Designing a nanobody against a Sphingomonas head-tail joining protein

How does a binder grip a surface where greasy side chains lie among charges and exposed backbone? Covering the hydrocarbon is favorable, but any polar group that loses its water needs a new partner. That is the problem at this site on a head-tail joining protein from Sphingomonas, where strands carry isoleucine and leucine alongside glutamate, lysine and arginine, next to a short loop.

The target sequence is: MGFSERRRFLVDAGFEEFGEPAEYIDVTAGTKLPVVIRRRDRDEEDRFGNVSIKSRSIIFRVRSWQVRQPQPGDLIEVSGGDLAGLYEVRPDPMLDAKGVWDCPVERRAQ

The starting nanobody is: QVQLVESGGGLVQPGRSLRLSCAASGYTYSLIYMAWYRQAPGKQRELVASILDDGRTNYADSVKGRFTISRDNGKNTVYLQMNSLKPEDTAVYYCNVNASDYWGQGTQVTVSS

Co-folded model of the target and the binder:
């Protein structure tokens, strides 16, 4: 197993253990593919524990070998759990050194 | 249960126009992404045009400038205005919501002299 295969294996193990099944919708191509996402929250709060309710950022982590280039305006549908729902990818997805995208998302509600 | 009902297809001569409609019903969630796909005999289904609930649109290169997608969010209905029709546009046309695996029966468009 080569170096990049070992790194991928370790990332995959984390997603397998802690991830949620979802589907990534590429709105430009009109395609949908199964993915696993992991939630990462960013709350605005001061250093003394006060929580601002005005801005809550939801980050979905998705592996770049599942979604090569996430785009703002694409959709992520989470099929179950507390995160079930449809989300829109917001500017700007950021790729980390392990090959995992941090995708800011907004829940689309009616 | 959920339903997608396409209508407005037919047999027309090249250069003529058709307007397709698709009514979506039975959904318990927001219809954010609505789209028209088409499938010609022996070919894979392909995206023709898509529209988000806020009006952002996208078109396949082969139909740009000839087709216009629109929607009525109050009626959960998506439309495809097809102008300057060509024989290459002959296909069964399907609408879809949120790129789901559910498909209606479609509506046949045939462009022939």
């Amino acid at each position: 197993m080569g170096f990049s295969e070992r790194r991928r294996f370790l990332v995959d193990a984390g997603f397998e253990e802690f991830g949620e099944p979802a589907e990534y919708i590429d709105v430009t191509a009109g395609t949908k593919l199964p993915v696993v996402i992991r939630r990462r929250d960013r709350d605005e709060e001061d250093r003394f524990g006060n929580v601002s309710i005005k801005s809550r950022s939801i980050i979905f982590r998705v592996r770049s070998w599942q979604v090569r280039q996430p785009q703002p305006g694409d959709l992520i549908e989470v099929s179950g759990g507390d995160l079930a729902g449809l989300y829109e990818v917001r500017p700007d997805p950021m790729l980390d050194a392990k090959g995992v995208w941090d995708c800011p998302v907004e829940r689309r509600a009616q | 249960q959920v339903q997608l009902v396409e209508s407005g297809g037919g047999l027309v001569q090249p250069g003529r126009s058709l307007r397709l409609s698709c009514a979506a019903s039975g959904y318990t969630y927001s219809l954010i992404y609505m789209a028209w796909y088409r499938q010609a005999p022996g070919k894979q289904r392909e995206l023709v045009a898509s529209i988000l609930d806020d009006g952002r649109t996208n078109y396949a290169d082969s139909v740009k400038g000839r087709f216009t997608i629109s929607r009525d969010n109050g009626k959960n209905t998506v439309y495809l205005q097809m102008n300057s029709l060509k024989p290459e546009d002959t296909a069964v046309y399907y609408c879809n919501v949120n790129a789901s695996d559910y498909w209606g029966q479609g509506t046949q468009v045939t462009v022939s002299s």

Every structure and binding change here is a computational prediction, not an observation.

At the start, binder I32 rests on target L86 and R108, and binder A99 on target I25. Binder Y33, Y37 and N58 hydrogen-bond to the target backbone at V27, G30 and T28, respectively. Salt bridges join binder D53 to target R108 and binder R56 to target E88. Each variant makes substitutions in the current lead, the best nanobody so far.

A variant with S50->R and R56->N binds about as well as the starting design: true or false? False; it is predicted to bind worse. Binder S50 only grazes target V27, while binder R56 pairs with target E88. The variant has no reliable pose, but a neutral asparagine cannot keep that salt bridge, and arginine may be too bulky in place of serine.

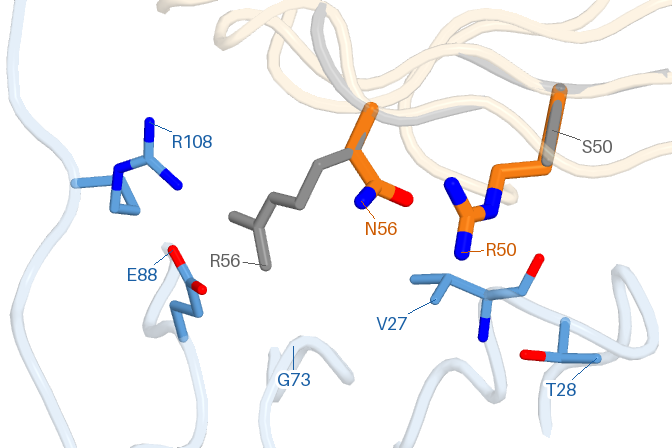
R56->N and S50->R are laid onto the earlier pose, with old side chains gray, new ones orange, and target V27, T28, G73, E88 and R108 blue. Each close-up shows one of several predicted models, with close polar atoms joined by dashes; some don't hold up in repeat predictions, and the text doesn't count them.

Is binding better after S30->G, S50->V and D101->Q, or not? It is not; the prediction is worse. The original residues make only glancing contacts: binder S30 with target A109 and Q110, binder S50 with target V27, and binder D101 with target K32. With no dependable structure for the variant, these contacts do not explain the loss.

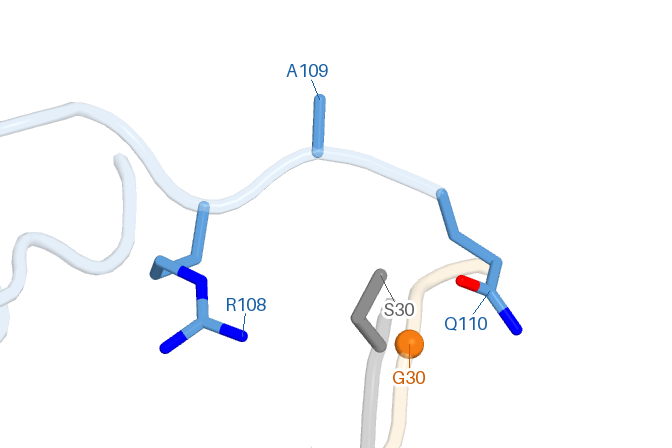
S30->G is laid onto the earlier pose beside target R108, A109 and Q110.

How would Y33->N, R56->K and N58->A change the interaction? They would be expected to weaken it. Binder Y33 lies against target V27 and L75, a surface that asparagine is probably too small to cover. Alanine lacks the amide that binder N58 offers to target T28, although lysine preserves the charge facing target E88. The new arrangement is uncertain, and no single substitution can be blamed.

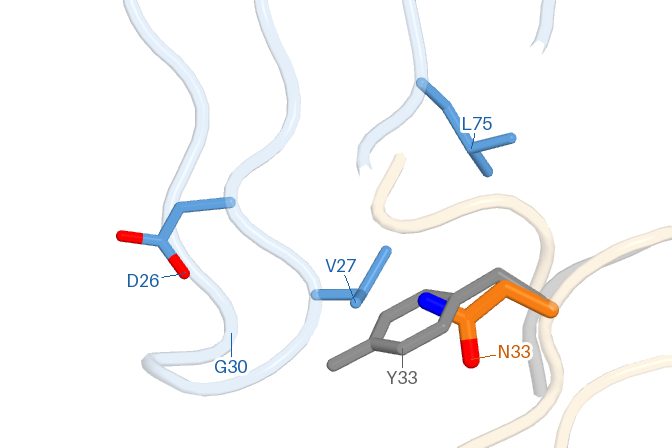
Y33->N is overlaid on the earlier pose with target D26, V27, G30 and L75.

If L31->S and A99->I were adopted, would they be worth keeping? Yes, predicted binding improves, and this variant becomes the current lead. Binder position 31 has no lasting target contact before or after. In the binder's CDR3 loop, I99 keeps alanine's backbone hydrogen bond to target K32 and extends its packing from target I25 to G30, T31 and K32. Fuller packing is a plausible cause, although the two substitutions are not tested separately.

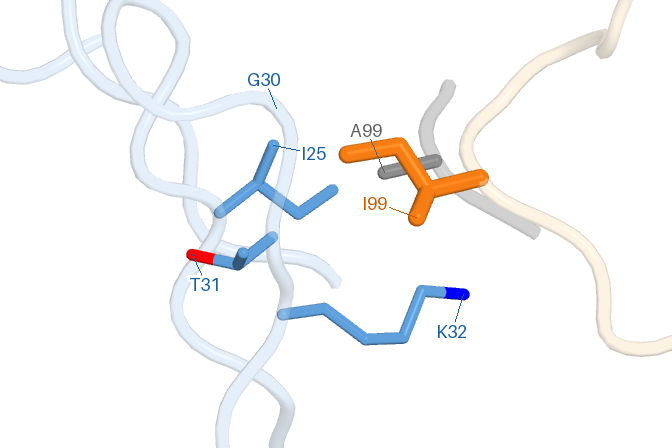
A99->I is shown with target I25, G30, T31 and K32.

Do D54->N and R56->Y compromise recognition of the target? Yes, modelled binding is far worse. Binder D54 just brushes target R108, and binder R56 forms the salt bridge to target E88. Both replacements are neutral, so lost charge pairing may be responsible, though the variant cannot be placed with confidence.

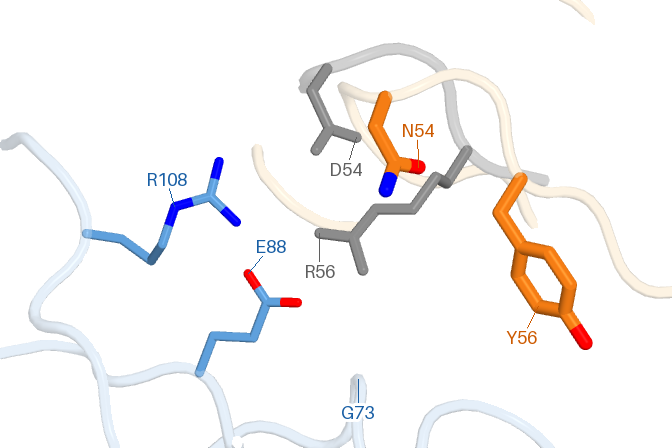
R56->Y and D54->N are shown with target G73, E88 and R108.

Would S50->M and I99->Q be a step backward? Yes, a large one in predicted binding. Methionine needs much more room than the serine beside target V27. Glutamine puts a polar amide where binder I99 lays hydrocarbon against target I25. Either could be costly, and no trustworthy pose distinguishes them.

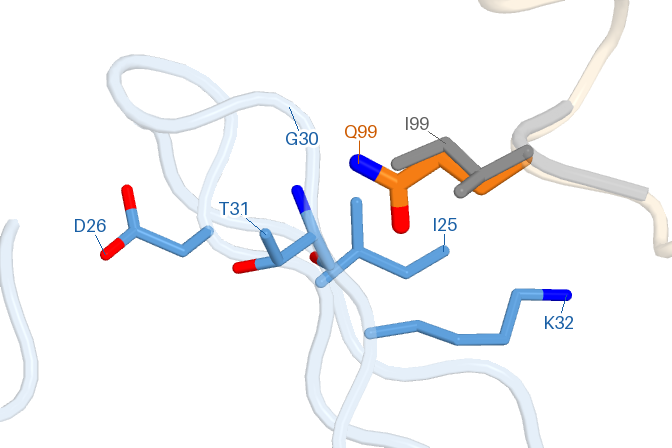
I99->Q is laid onto the earlier pose among target I25, D26, G30, T31 and K32.

A variant with Y33->E, D53->E and I99->Y binds about as well as the current lead: true or false? False; its computed binding is far worse. Glutamate replaces the ring on target V27 with a charge, the acid paired with target R108 grows by one carbon, and a large ring replaces the isoleucine on target I25. Poorer fit is a reasonable guess, but the new contacts are unresolved.

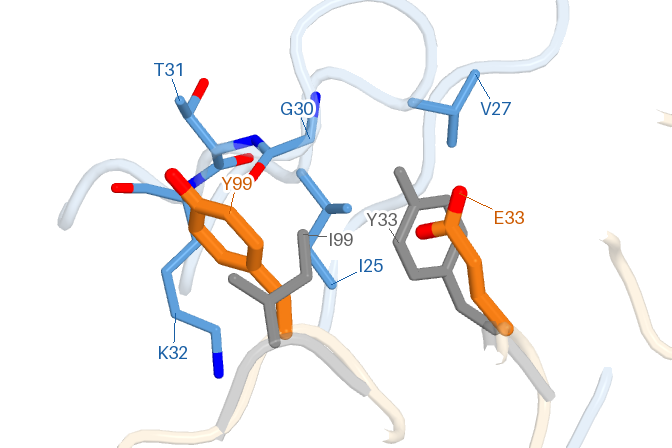
I99->Y and Y33->E are overlaid on the earlier pose with target I25, V27, G30, T31 and K32.

Is binding better after I99->V and S100->V? No, it is predicted to be about the same, so the current lead stays. Binder V99 keeps the backbone hydrogen bond and the packing against target T31 and K32, but loses target I25 and G30. Binder position 100, previously without a steady contact, now skims target K32, and binder Y33 gains contact with target G30. These small changes may cancel.

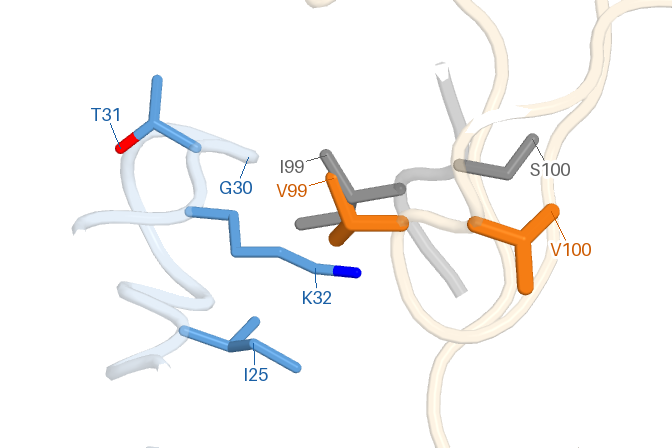
I99->V and S100->V are shown with target I25, G30, T31 and K32.

How would Y33->N alone change the interaction? It would greatly weaken it, according to the model. In the current lead, binder Y33 sits on target V27 and hydrogen-bonds to its backbone. The variant has no convincing pose, but here the loss belongs to one substitution. Asparagine can also form hydrogen bonds, so the missing ingredient is probably tyrosine's reach and broad aromatic surface.

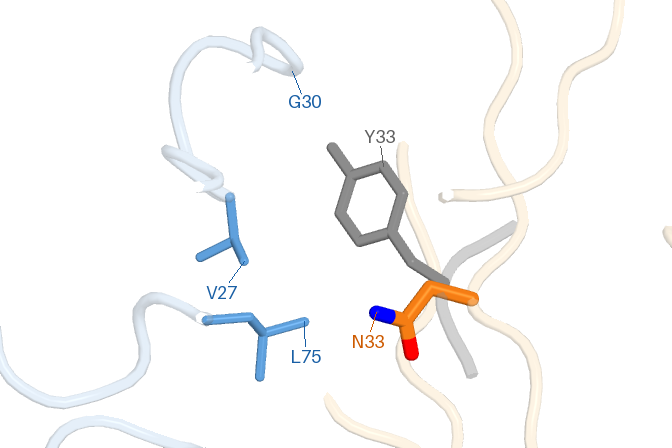
Y33->N is laid onto the earlier pose near target V27, G30 and L75.

Would I99->V on its own be worth keeping? Yes, predicted binding improves, making this the current lead. Though one carbon smaller, valine touches the same target residues, I25, G30, T31 and K32, and keeps the backbone hydrogen bond. Binder D101 gains a salt bridge to target K32, and binder Y29 gains packing on target Q110. Perhaps the smaller side chain lets the binder settle better. The comparison also suggests that S100->V offsets this benefit in the earlier pair.

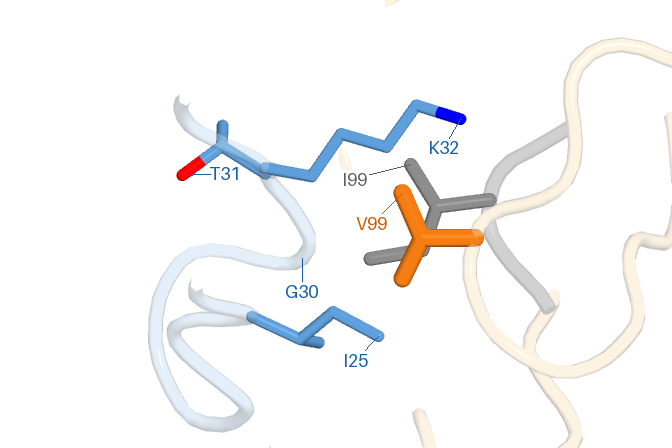
I99->V is shown with target I25, G30, T31 and K32.

Do I32->P, Y33->R and D53->N compromise recognition? Yes, severely, in the prediction. In the current lead, binder I32 lies against target L75, L86 and R108. Proline shortens that side chain and constrains the backbone, arginine brings charge to hydrophobic target V27, and asparagine removes the charge paired with target R108. All could contribute, but the variant's placement is too uncertain to say.

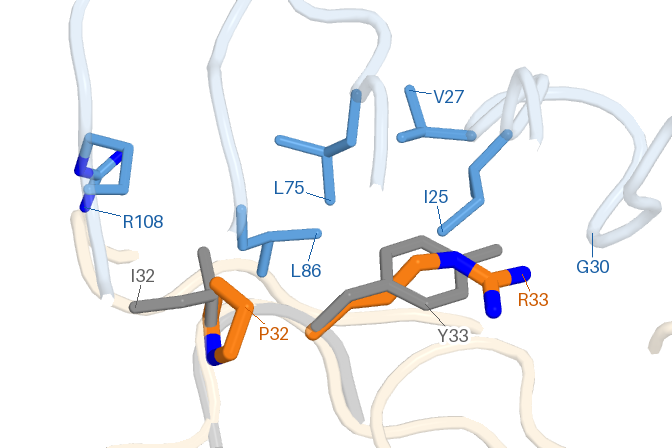
I32->P and Y33->R are overlaid on the earlier pose with target I25, V27, G30, L75, L86 and R108.

Would Y29->H, I32->Y and R56->E set this binder back? Yes, modelled binding falls sharply, and the pose shifts. Binder Y29 hydrogen-bonds to target E77 and packs against it and target G85, L86, A109 and Q110; histidine makes only faint contacts. Binder Y32 gains a hydrogen bond to target E88 but gives up both target leucines. Binder E56 has no steady partner, plausibly because target E88 now repels it. Binder Y33 also loses its bond to the target backbone, while that of binder Y37 moves from target G30 to V27.

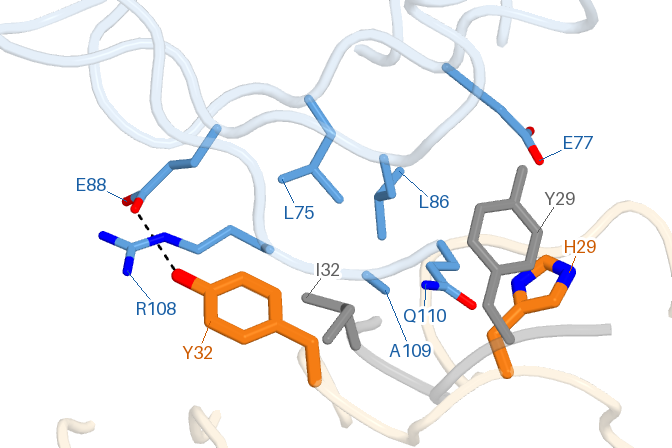
Y29->H and I32->Y are shown with target L75, E77, L86, E88, R108, A109 and Q110.

A variant with Y29->K and Y33->I roughly matches the current lead: true or false? False; it is expected to bind worse. Binder K29 holds none of tyrosine's contacts, even with oppositely charged target E77. Binder I33 rests on target L75 instead of V27 and has no hydroxyl to offer the backbone. Packing is also lost elsewhere, including between binder V99 and target I25, which suggests that one or both rings help seat the binder.

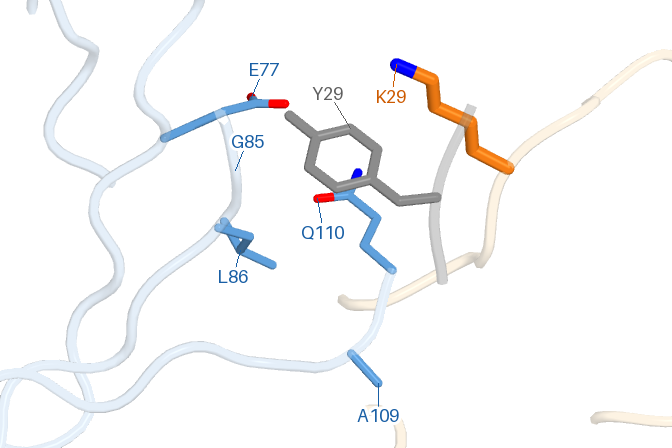
Y29->K is shown with target E77, G85, L86, A109 and Q110.

Is binding better after Y29->D, N58->G and N98->L, or not? It is not; it is predicted to be far worse. Aspartate replaces a ring with a negative charge near target E77, and glycine removes the side chain at target T28. Binder N98 only lightly touches target I25 and L86, and without a credible pose we cannot tell what leucine does there.

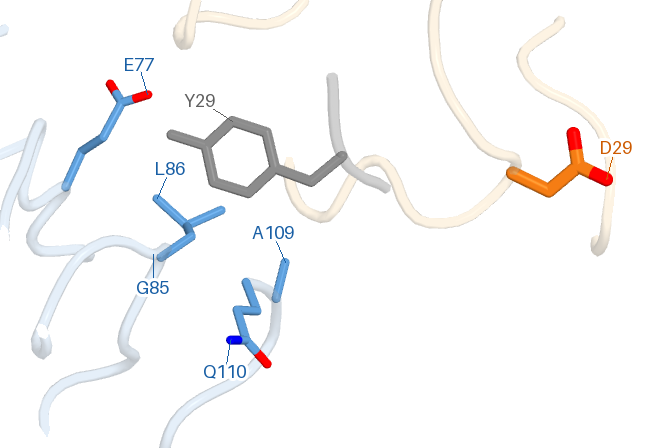
Y29->D is laid onto the earlier pose with target E77, G85, L86, A109 and Q110.

How would Y29->R, S30->R and S100->P change the interaction? They would weaken it greatly in the model. Binder R29 retains only target Q110 from tyrosine's broad patch. Binder positions 30 and 100 trade faint contacts, moving from target A109 to Q110 and from target K32 to E77. The pose shifts: binder Y33 leaves target V27 for I25 and L75, binder N96 bonds to target K32, and binder N58 loses its bond to target T28. The gains apparently fail to repay the losses.

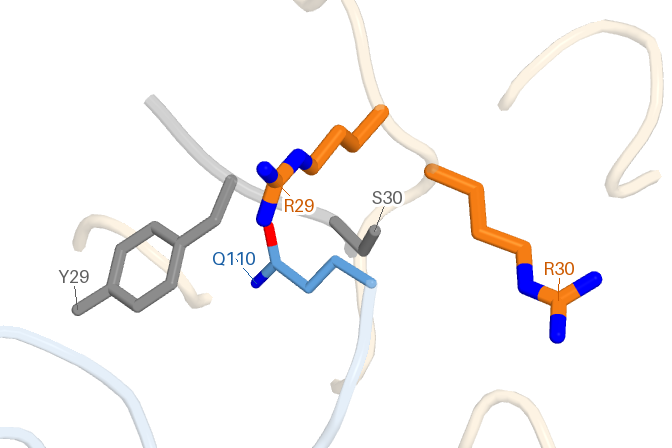
Y29->R and S30->R are shown near target Q110, with the old binder laid onto the new pose.

If S31->L, N98->L and V99->P were adopted, would they be worth keeping? Yes, predicted binding improves, and the variant becomes the current lead. Binder position 31 returns to leucine, still without a steady contact. Binder L98 packs against target I25 and L86, which asparagine only grazes. Binder P99 gives up valine's contacts, including the backbone hydrogen bond to target K32, and lies on target L86 and A109.

Around them, binder N96 hydrogen-bonds to target K32, binder S100 gains a backbone hydrogen bond to target E77, and binder Y33 exchanges its packing and bond at target V27 for packing on L75. CDR3 seems to cover the hydrophobic patch better while finding new polar partners. The credit belongs to the combination, especially as N98->L also appears in a variant that fares far worse.

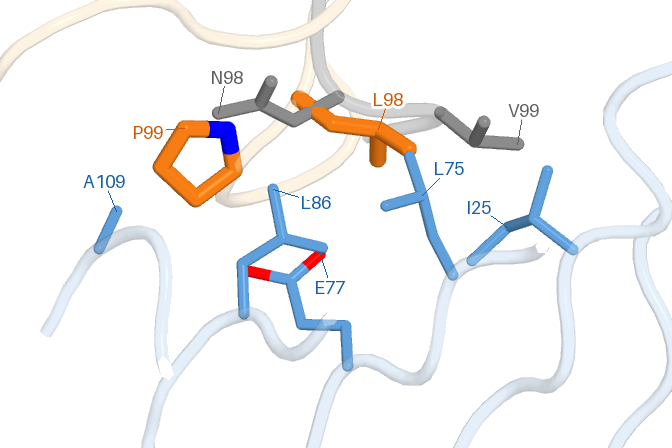
V99->P and N98->L are shown with target I25, L75, E77, L86 and A109, with the old binder laid onto the new pose.

This is the best design overall. It differs from the start only by N98->L and A99->P, and it is predicted to bind far better, with a confidently modelled interface.

Its sequence is: QVQLVESGGGLVQPGRSLRLSCAASGYTYSLIYMAWYRQAPGKQRELVASILDDGRTNYADSVKGRFTISRDNGKNTVYLQMNSLKPEDTAVYYCNVLPSDYWGQGTQVTVSS

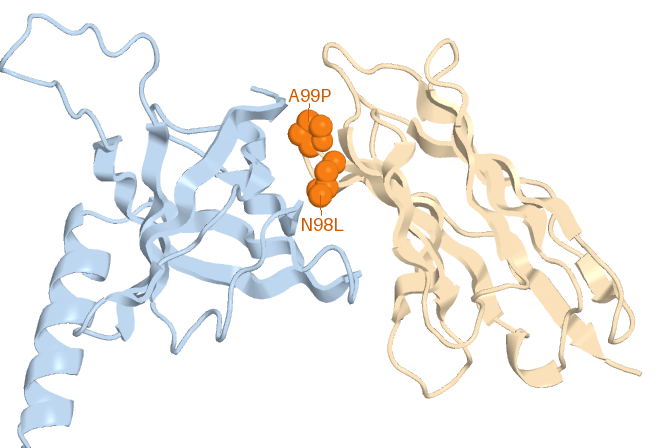
The whole final complex shows the target in pale blue and the binder in pale orange, with the side chains that differ from the start as orange spheres.

What, then, does this target want? The predictions favor nonpolar side chains over its hydrophobic patch: binder I32, L98 and P99 around target L86, with binder L98 also reaching target I25. They favor tyrosine at binder position 33, probably for its ring, since its hydrogen bond is absent from the best design. Binder Y37, L47 and N58 cover the target from V27 to G30, with Y37 supplying a hydrogen bond to the backbone.

Around that packing, they favor matched polar groups: binder D53 with target R108, binder R56 with target E88, binder D101 and N96 with target K32, and the backbone of binder S100 with target E77.

The clearest thing to avoid is shrinking binder Y33 to asparagine. Variants that neutralize or reverse the paired charges, replace binder Y29 or I32, enlarge binder S50, or put glutamine or tyrosine at binder position 99 are also predicted to bind worse, although each of those warnings rests on substitutions made in combination.